# Designing a minibinder against a DUF1540 protein

The target is a DUF1540 domain-containing protein from Bacillota.

Target sequence: MTNCTCTVTECKHNDDHCCCKSEILVNADSKNDCSCGCTCCASFDQKTFDSFKNSTQTPDPALKIGCNAVQCIHNENHLCQAESVAINGTNAQSGNHTECATFQAR

Starting binder sequence: DLERIIARARRAKGRSRLLFLMNWHVRKVIKGSKDPELRRLRAEMIERMIKGELSDEEAIALMRRAVRVMSPEDRREALRKMRRVLQ

Here is the predicted structure of the unmutated complex.
Amino acid sequence: MTNCTCTVTECKHNDDHCCCKSEILVNADSKNDCSCGCTCCASFDQKTFDSFKNSTQTPDPALKIGCNAVQCIHNENHLCQAESVAINGTNAQSGNHTECATFQAR
Amino acid sequence: DLERIIARARRAKGRSRLLFLMNWHVRKVIKGSKDPELRRLRAEMIERMIKGELSDEEAIALMRRAVRVMSPEDRREALRKMRRVLQ
């Protein structure tokens, strides 16, 4: 089980800095040197006026974090094994404006 | 009985996940409180969590402080929600 702390308050699945999805995916650019900045949350979904209707969501106890950043020490078979993961972003309008701050190259 | 809930969480498989969820529920119960101490405690919980500086024991300590300060009604609600996390 993995904890996910998220500063991306623009995402509809963020509630009090916690991700309320049952599964998220972290992507990475495989063509470049990989650092936190080459990662992103592919599960980002921007808040809309309709997203105010989902104010009753809660964090899922069984959250899974899929990950395509195979360079990360926490990645095992495309699943994050870290005990906690931080997703960061400021004024995000898409997943490209986010990053996994827990990424650590081998 | 807060201490019994904490003791069960410490012994449980997935301890850190349970404490993370309990911390979230405590923060939600005190959200919007006008009590300055609860506002400060909530802000500290969030800040440390975002910085990766909130260990299991620190999360417990902050939850203890918040539960001690909150109203009897909020305390009952927070404890009820924390017990549900253990189920």

All structures and effects described here are predictions from a structural model, plausible but untested by experiment.

## Helix 2 and the target residues along it

The first candidate combines p.Arg17Ser and p.Phe20His, both in the binder's helix 2, and is predicted to strengthen binding. Arg17 lies against target Met1 and hydrogen-bonds to Asn3 and the Asp60 backbone; the smaller serine bonds to the side chain and backbone of Asn3 and touches Pro61. His20 keeps phenylalanine's contacts with target Asn3 and Cys18 and adds a hydrogen bond to Thr5. Nearby, binder Trp24 gains a bond to target Asp15, while binder Ser16 loses one to Asn3. A better polar fit may explain the gain, though neither edit can be credited alone. Both carry forward.

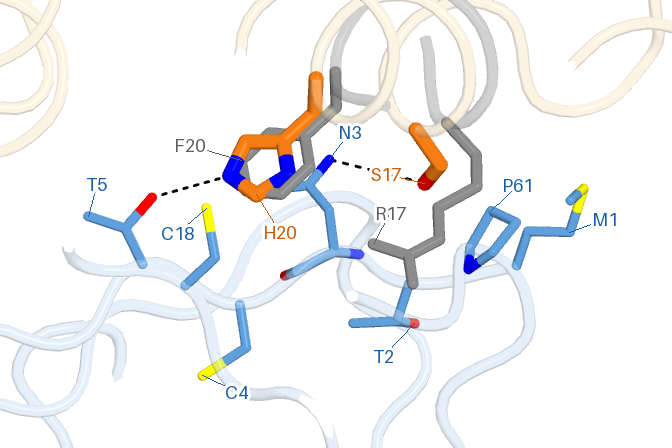
The edits p.Arg17Ser and p.Phe20His, with old side chains in gray, new ones in orange, and target residues including Asn3, Thr5 and Cys18 in blue. In every panel, a dashed line is a polar contact in that particular model; the description keeps to bonds found in a majority of the models.

Pairing p.Arg27Lys with p.Lys28Phe is expected to reduce affinity sharply relative to the best design so far. Binder Arg27 forms a salt bridge with target Asp16 and bonds to its backbone, while binder Lys28 pairs with target Asp15. The model cannot place this candidate reliably, so its contacts are unknown. Disturbed charge pairing is a plausible cause, and either edit could be responsible.

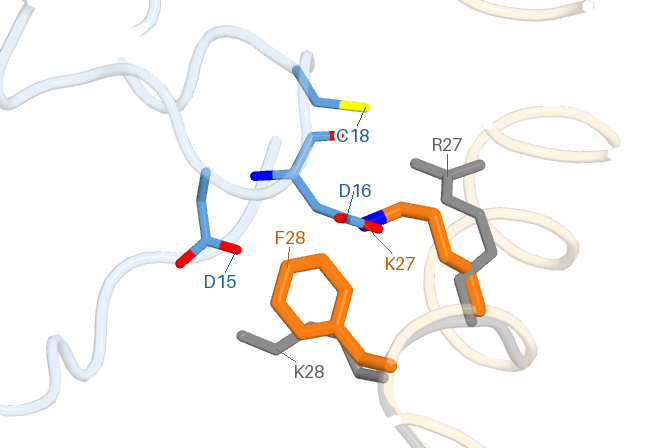
The edits p.Arg27Lys and p.Lys28Phe, overlaid on the earlier pose beside target Asp15 and Asp16.

With p.Trp24Leu, predicted binding becomes much weaker. The tryptophan rests against target Asp15, Cys18, Thr58 and Pro59 and hydrogen-bonds to Asp15. No dependable complex emerges with leucine, which probably covers too little of this surface and has no side-chain hydrogen-bond donor.

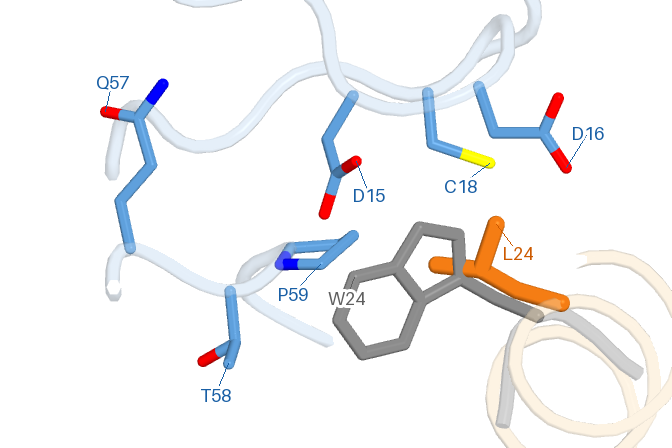
The edit p.Trp24Leu among target Asp15, Cys18, Thr58 and Pro59.

Together, p.Ser16Arg and p.Lys28Ile are predicted to weaken binding greatly. Ser16 only grazes target Asn3 and Glu83, whereas Lys28 supplies the salt bridge to Asp15. Arginine might crowd its site, and isoleucine cannot pair with an acid, but the candidate's placement is uncertain and the effects cannot be separated.

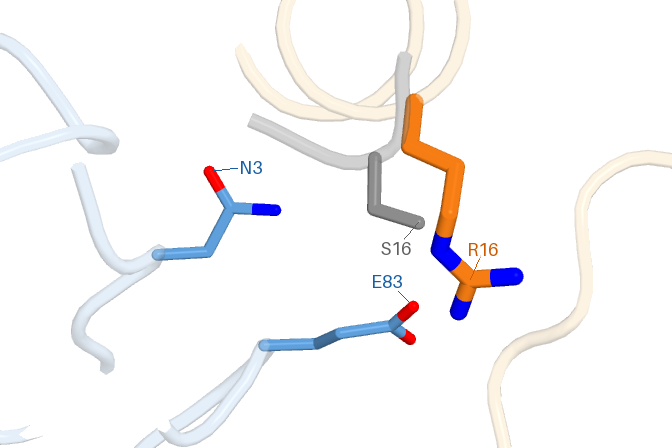
The edit p.Ser16Arg beside target Asn3 and Glu83.

The edit p.Leu21Tyr is expected to enhance affinity. Leucine touches target Pro59 and Pro61. Tyrosine keeps these contacts, reaches Asn3 and Asp60, and hydrogen-bonds to the backbones of Thr2 and Asp60. Its ring probably suits the prolines while its hydroxyl links the target's N-terminus to their loop. Binder Ser17 also trades target Pro61 for contact with Met1 and bonds to Glu83, although the His20 bond to target Thr5 and the Trp24 bond to the target's Asp15 side chain disappear. Tyr21 joins the best design so far.

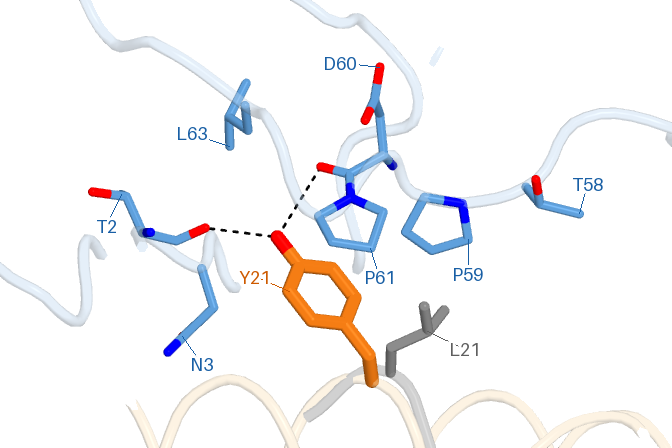
The edit p.Leu21Tyr with target Thr2, Asn3, Pro59, Asp60 and Pro61.

For p.His20Asn, the prediction is a large loss of affinity. Histidine bonds to target Asn3 and sits against Asn3 and Cys18; the asparagine candidate has no trustworthy placement. Since phenylalanine also makes those packing contacts, a ring may matter more here than polarity alone.

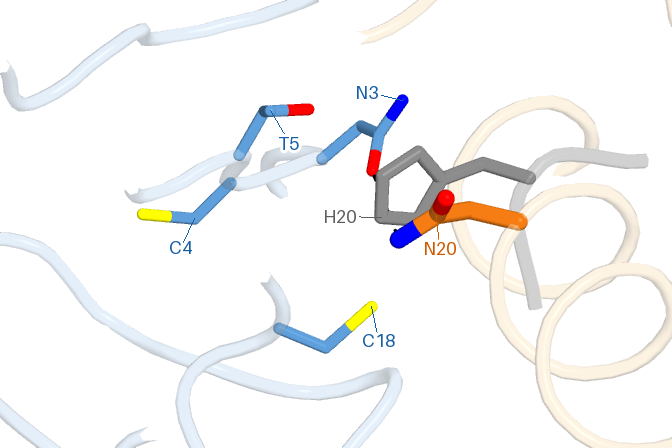
The edit p.His20Asn near target Asn3, Thr5 and Cys18.

A candidate carrying p.Arg27Phe is predicted to bind far more weakly. Phenylalanine can reproduce neither arginine's salt bridge with target Asp16 nor its bond to that residue's backbone. The model finds no convincing arrangement, which suggests that this polar attachment is important.

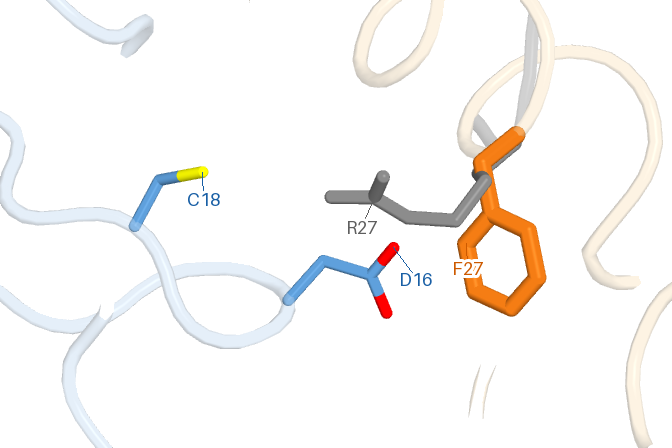
The edit p.Arg27Phe, overlaid on the earlier pose near target Asp16 and Cys18.

The edit p.Ser17Tyr is expected to reduce affinity severely. Ser17 now nestles against target Met1 and Glu83 and bonds to Asn3 and Glu83. Tyrosine's contacts cannot be assigned with confidence, but its rigid ring may not fit a site that accommodates small serine or flexible arginine.

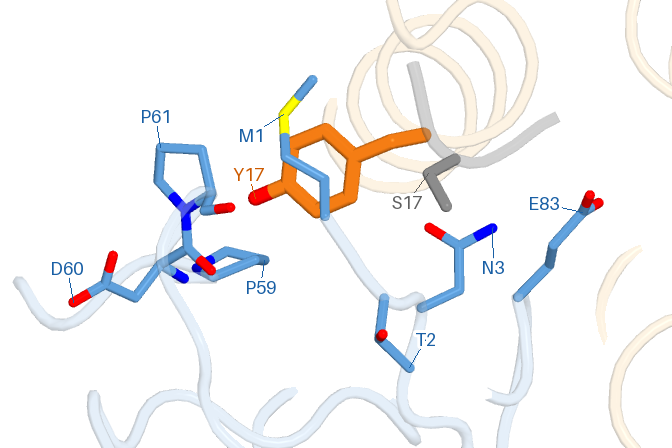
The edit p.Ser17Tyr among target Met1, Asn3 and Glu83.

With p.Leu18Phe, predicted binding is essentially unchanged. Both side chains touch only target Met1, so the larger ring appears to add nothing useful. Leu18 stays.

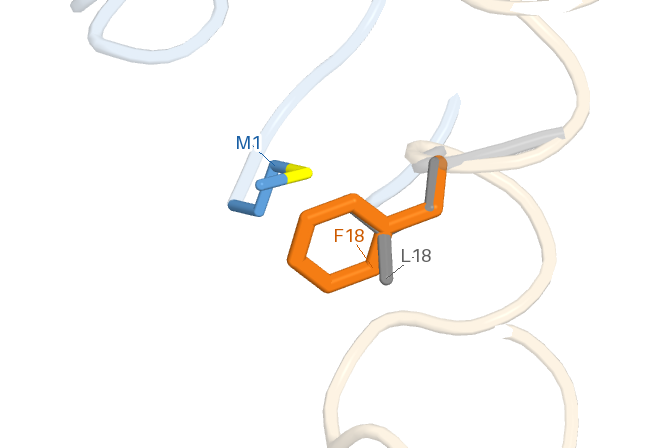
The edit p.Leu18Phe beside target Met1.

## The target's acidic loop

The edit p.Trp24Tyr is predicted to strengthen binding. In the best design so far, tryptophan bonds to the backbone of target Asp15, whereas tyrosine bonds to its side chain. The new ring still meets target Asp15, Cys18 and Pro59 and exchanges Thr58 for Asp16, which binder Lys28 now touches too. A hydroxyl is a good partner for a carboxylate, and supplying one while keeping an aromatic surface may explain the gain. Tyr24 carries forward.

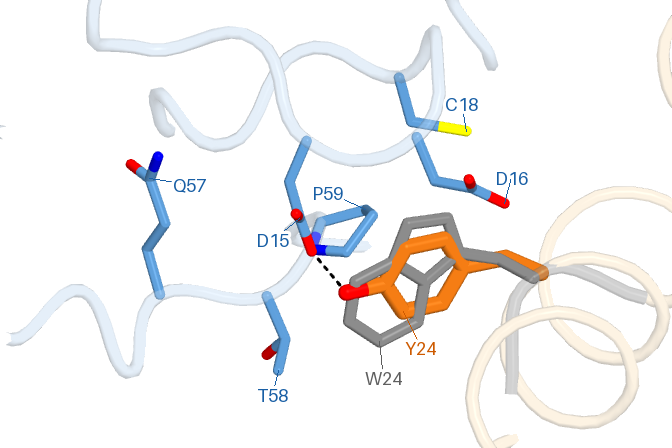
The edit p.Trp24Tyr with target Asp15, Asp16, Cys18, Thr58 and Pro59.

At the same position, p.Tyr24Lys is expected to reduce affinity greatly. It removes the ring that lies across target Asp15, Asp16, Cys18 and Pro59, and no reliable bound structure results. A positive charge might seem suited to the aspartates, but lysine and leucine together suggest that this site needs a broad aromatic face.

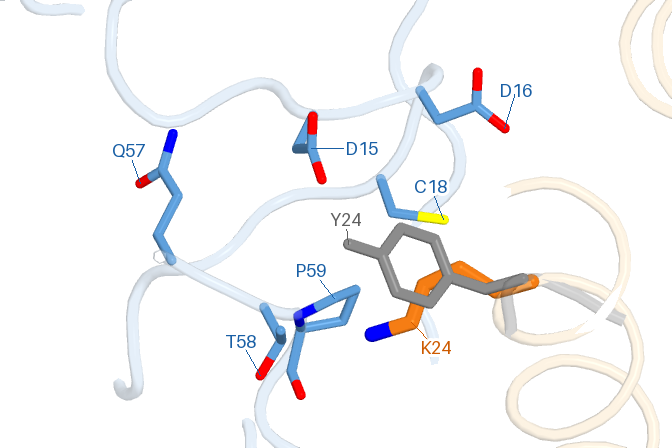
The edit p.Tyr24Lys, overlaid on the earlier pose near target Asp15, Asp16 and Pro59.

The candidate with p.Lys28Tyr is predicted to bind much more weakly. Lysine pairs with target Asp15 and leans against Asp16, while the tyrosine candidate cannot be positioned with confidence. This time position 28 changes alone, which supports the inference that its salt bridge matters.

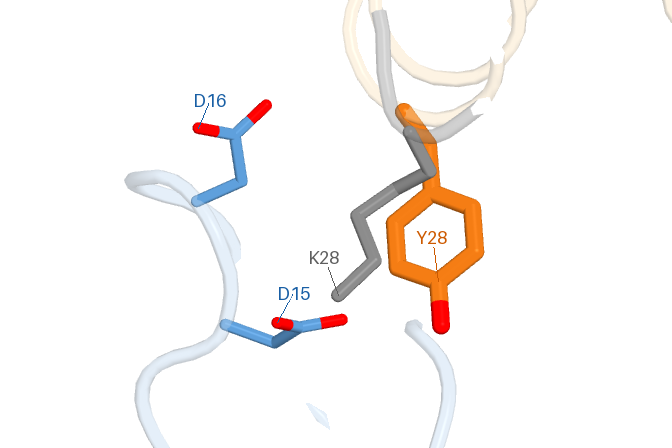
The edit p.Lys28Tyr beside target Asp15 and Asp16.

## The target's N-terminal region and neighbouring loops

Expected affinity holds about steady with p.Leu18Ile. Isoleucine touches target Met1 just as leucine and phenylalanine do, suggesting that this contact tolerates several hydrophobic shapes. The best design so far keeps leucine.

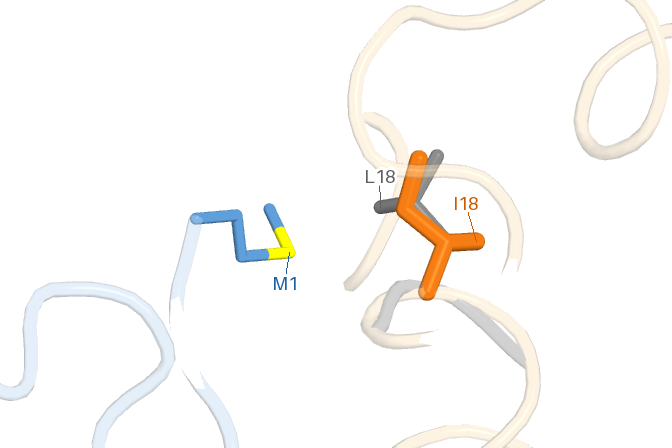
The edit p.Leu18Ile beside target Met1.

The edit p.Tyr21Ile is predicted to weaken binding. Isoleucine retains target Pro59 and Pro61 but loses contact with Met1, Asn3 and Asp60, along with the bonds to the Thr2 and Asp60 backbones. Binder Ser17 also lets go of target Glu83. New bonds from binder Ser17 and Tyr24 to the backbones of target Asn3 and Gln57, respectively, apparently do not compensate.

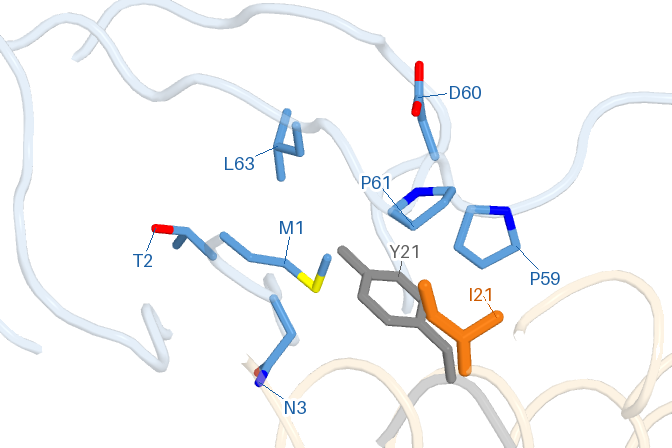
The edit p.Tyr21Ile among target Thr2, Pro59, Asp60 and Pro61.

In the binder's helix 3, p.Met49Gly is expected to reduce affinity. Methionine rests on Thr5 in a target strand, which glycine hardly reaches, and binder His20 loses contact with target Cys18. Lost packing is a likely cause, and glycine may also loosen the helix.

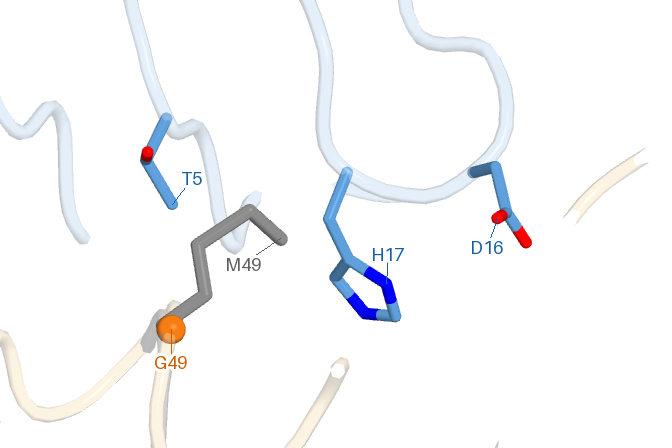
The edit p.Met49Gly near target Thr5, Asp16 and His17.

Next door, p.Ile50Thr leaves predicted binding about the same. Threonine is branched like isoleucine and preserves the contacts with target Thr7 and His17, so a smaller, more polar residue seems acceptable. Ile50 is retained.

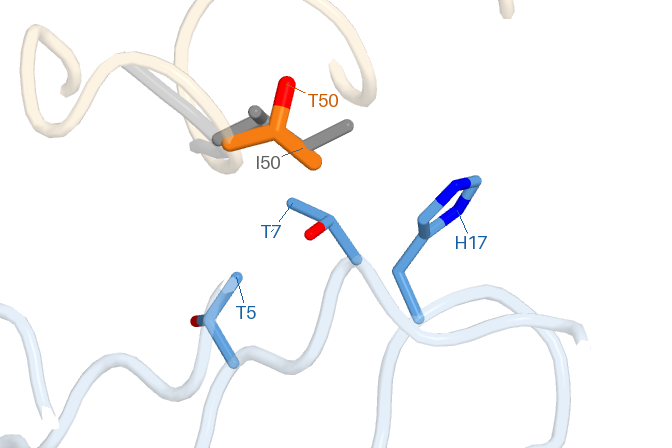
The edit p.Ile50Thr near target Thr5, Thr7 and His17.

Back in helix 2, p.Tyr21Met is predicted to weaken binding. Methionine reaches only target Pro59 and Pro61, without tyrosine's bonds to the target backbone. Binder Ser17 loses its bonds to target Met1 and Glu83, although binder His20 regains one to Thr5. Leucine, isoleucine and methionine all trail tyrosine, suggesting that covering the prolines is only part of this position's job.

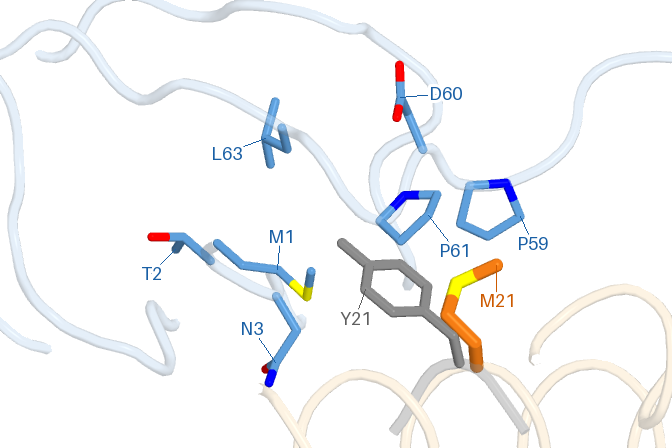
The edit p.Tyr21Met with target Met1, Thr2, Pro59, Asp60 and Pro61.

With p.Met49His, affinity is expected to fall. Histidine keeps the contact with target Thr5, touches His17 and bonds to its backbone. However, binder His20 loses target Cys18, as it does with Gly49, and binder Ile50 loses target Thr7. The added hydrogen bond may be worth less than the packing lost around it.

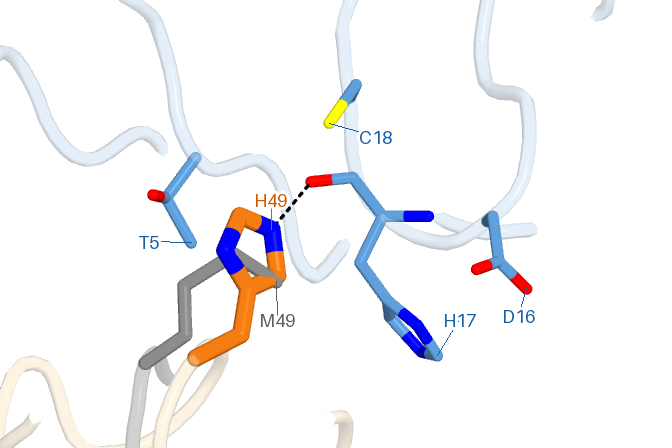
The edit p.Met49His near target Thr5, His17 and Cys18.

## The whole interface

The best design overall carries p.Arg17Ser, p.Phe20His, p.Leu21Tyr and p.Trp24Tyr. It is predicted to bind far more strongly than the starting design, and its interface is modelled with confidence.

Final binder sequence: DLERIIARARRAKGRSSLLHYMNYHVRKVIKGSKDPELRRLRAEMIERMIKGELSDEEAIALMRRAVRVMSPEDRREALRKMRRVLQ

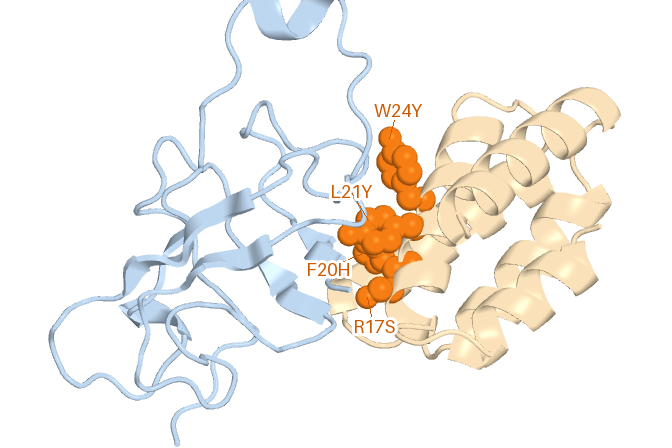
The final complex, with the target in pale blue, the binder in pale orange, and side chains that differ from the start as orange spheres.

The predictions favor an interface carried mainly by binder helix 2, with rings that both cover surface and form hydrogen bonds. Tyr21 spans the target's N-terminus and the loop from Pro59 to Pro61, while Tyr24 bonds to target Asp15 and covers Cys18 and Pro59. Small, polar Ser17 and the ring of His20, favored as a pair, meet target Asn3.

The target's acidic loop appears to want positive partners: binder Lys28 for Asp15, and binder Arg27 and the untested Arg42 for Asp16. In helix 3, methionine is preferred at position 49, against target Thr5. There is more freedom at binder position 18, which accepts other hydrophobic residues, and at 50, which accepts threonine.

In the binder, the predictions argue against leucine or lysine at 24, aliphatic residues at 21, tyrosine at 17, asparagine at 20, glycine or histidine at 49, and exchanging the charge at 27 or 28 for an aromatic ring.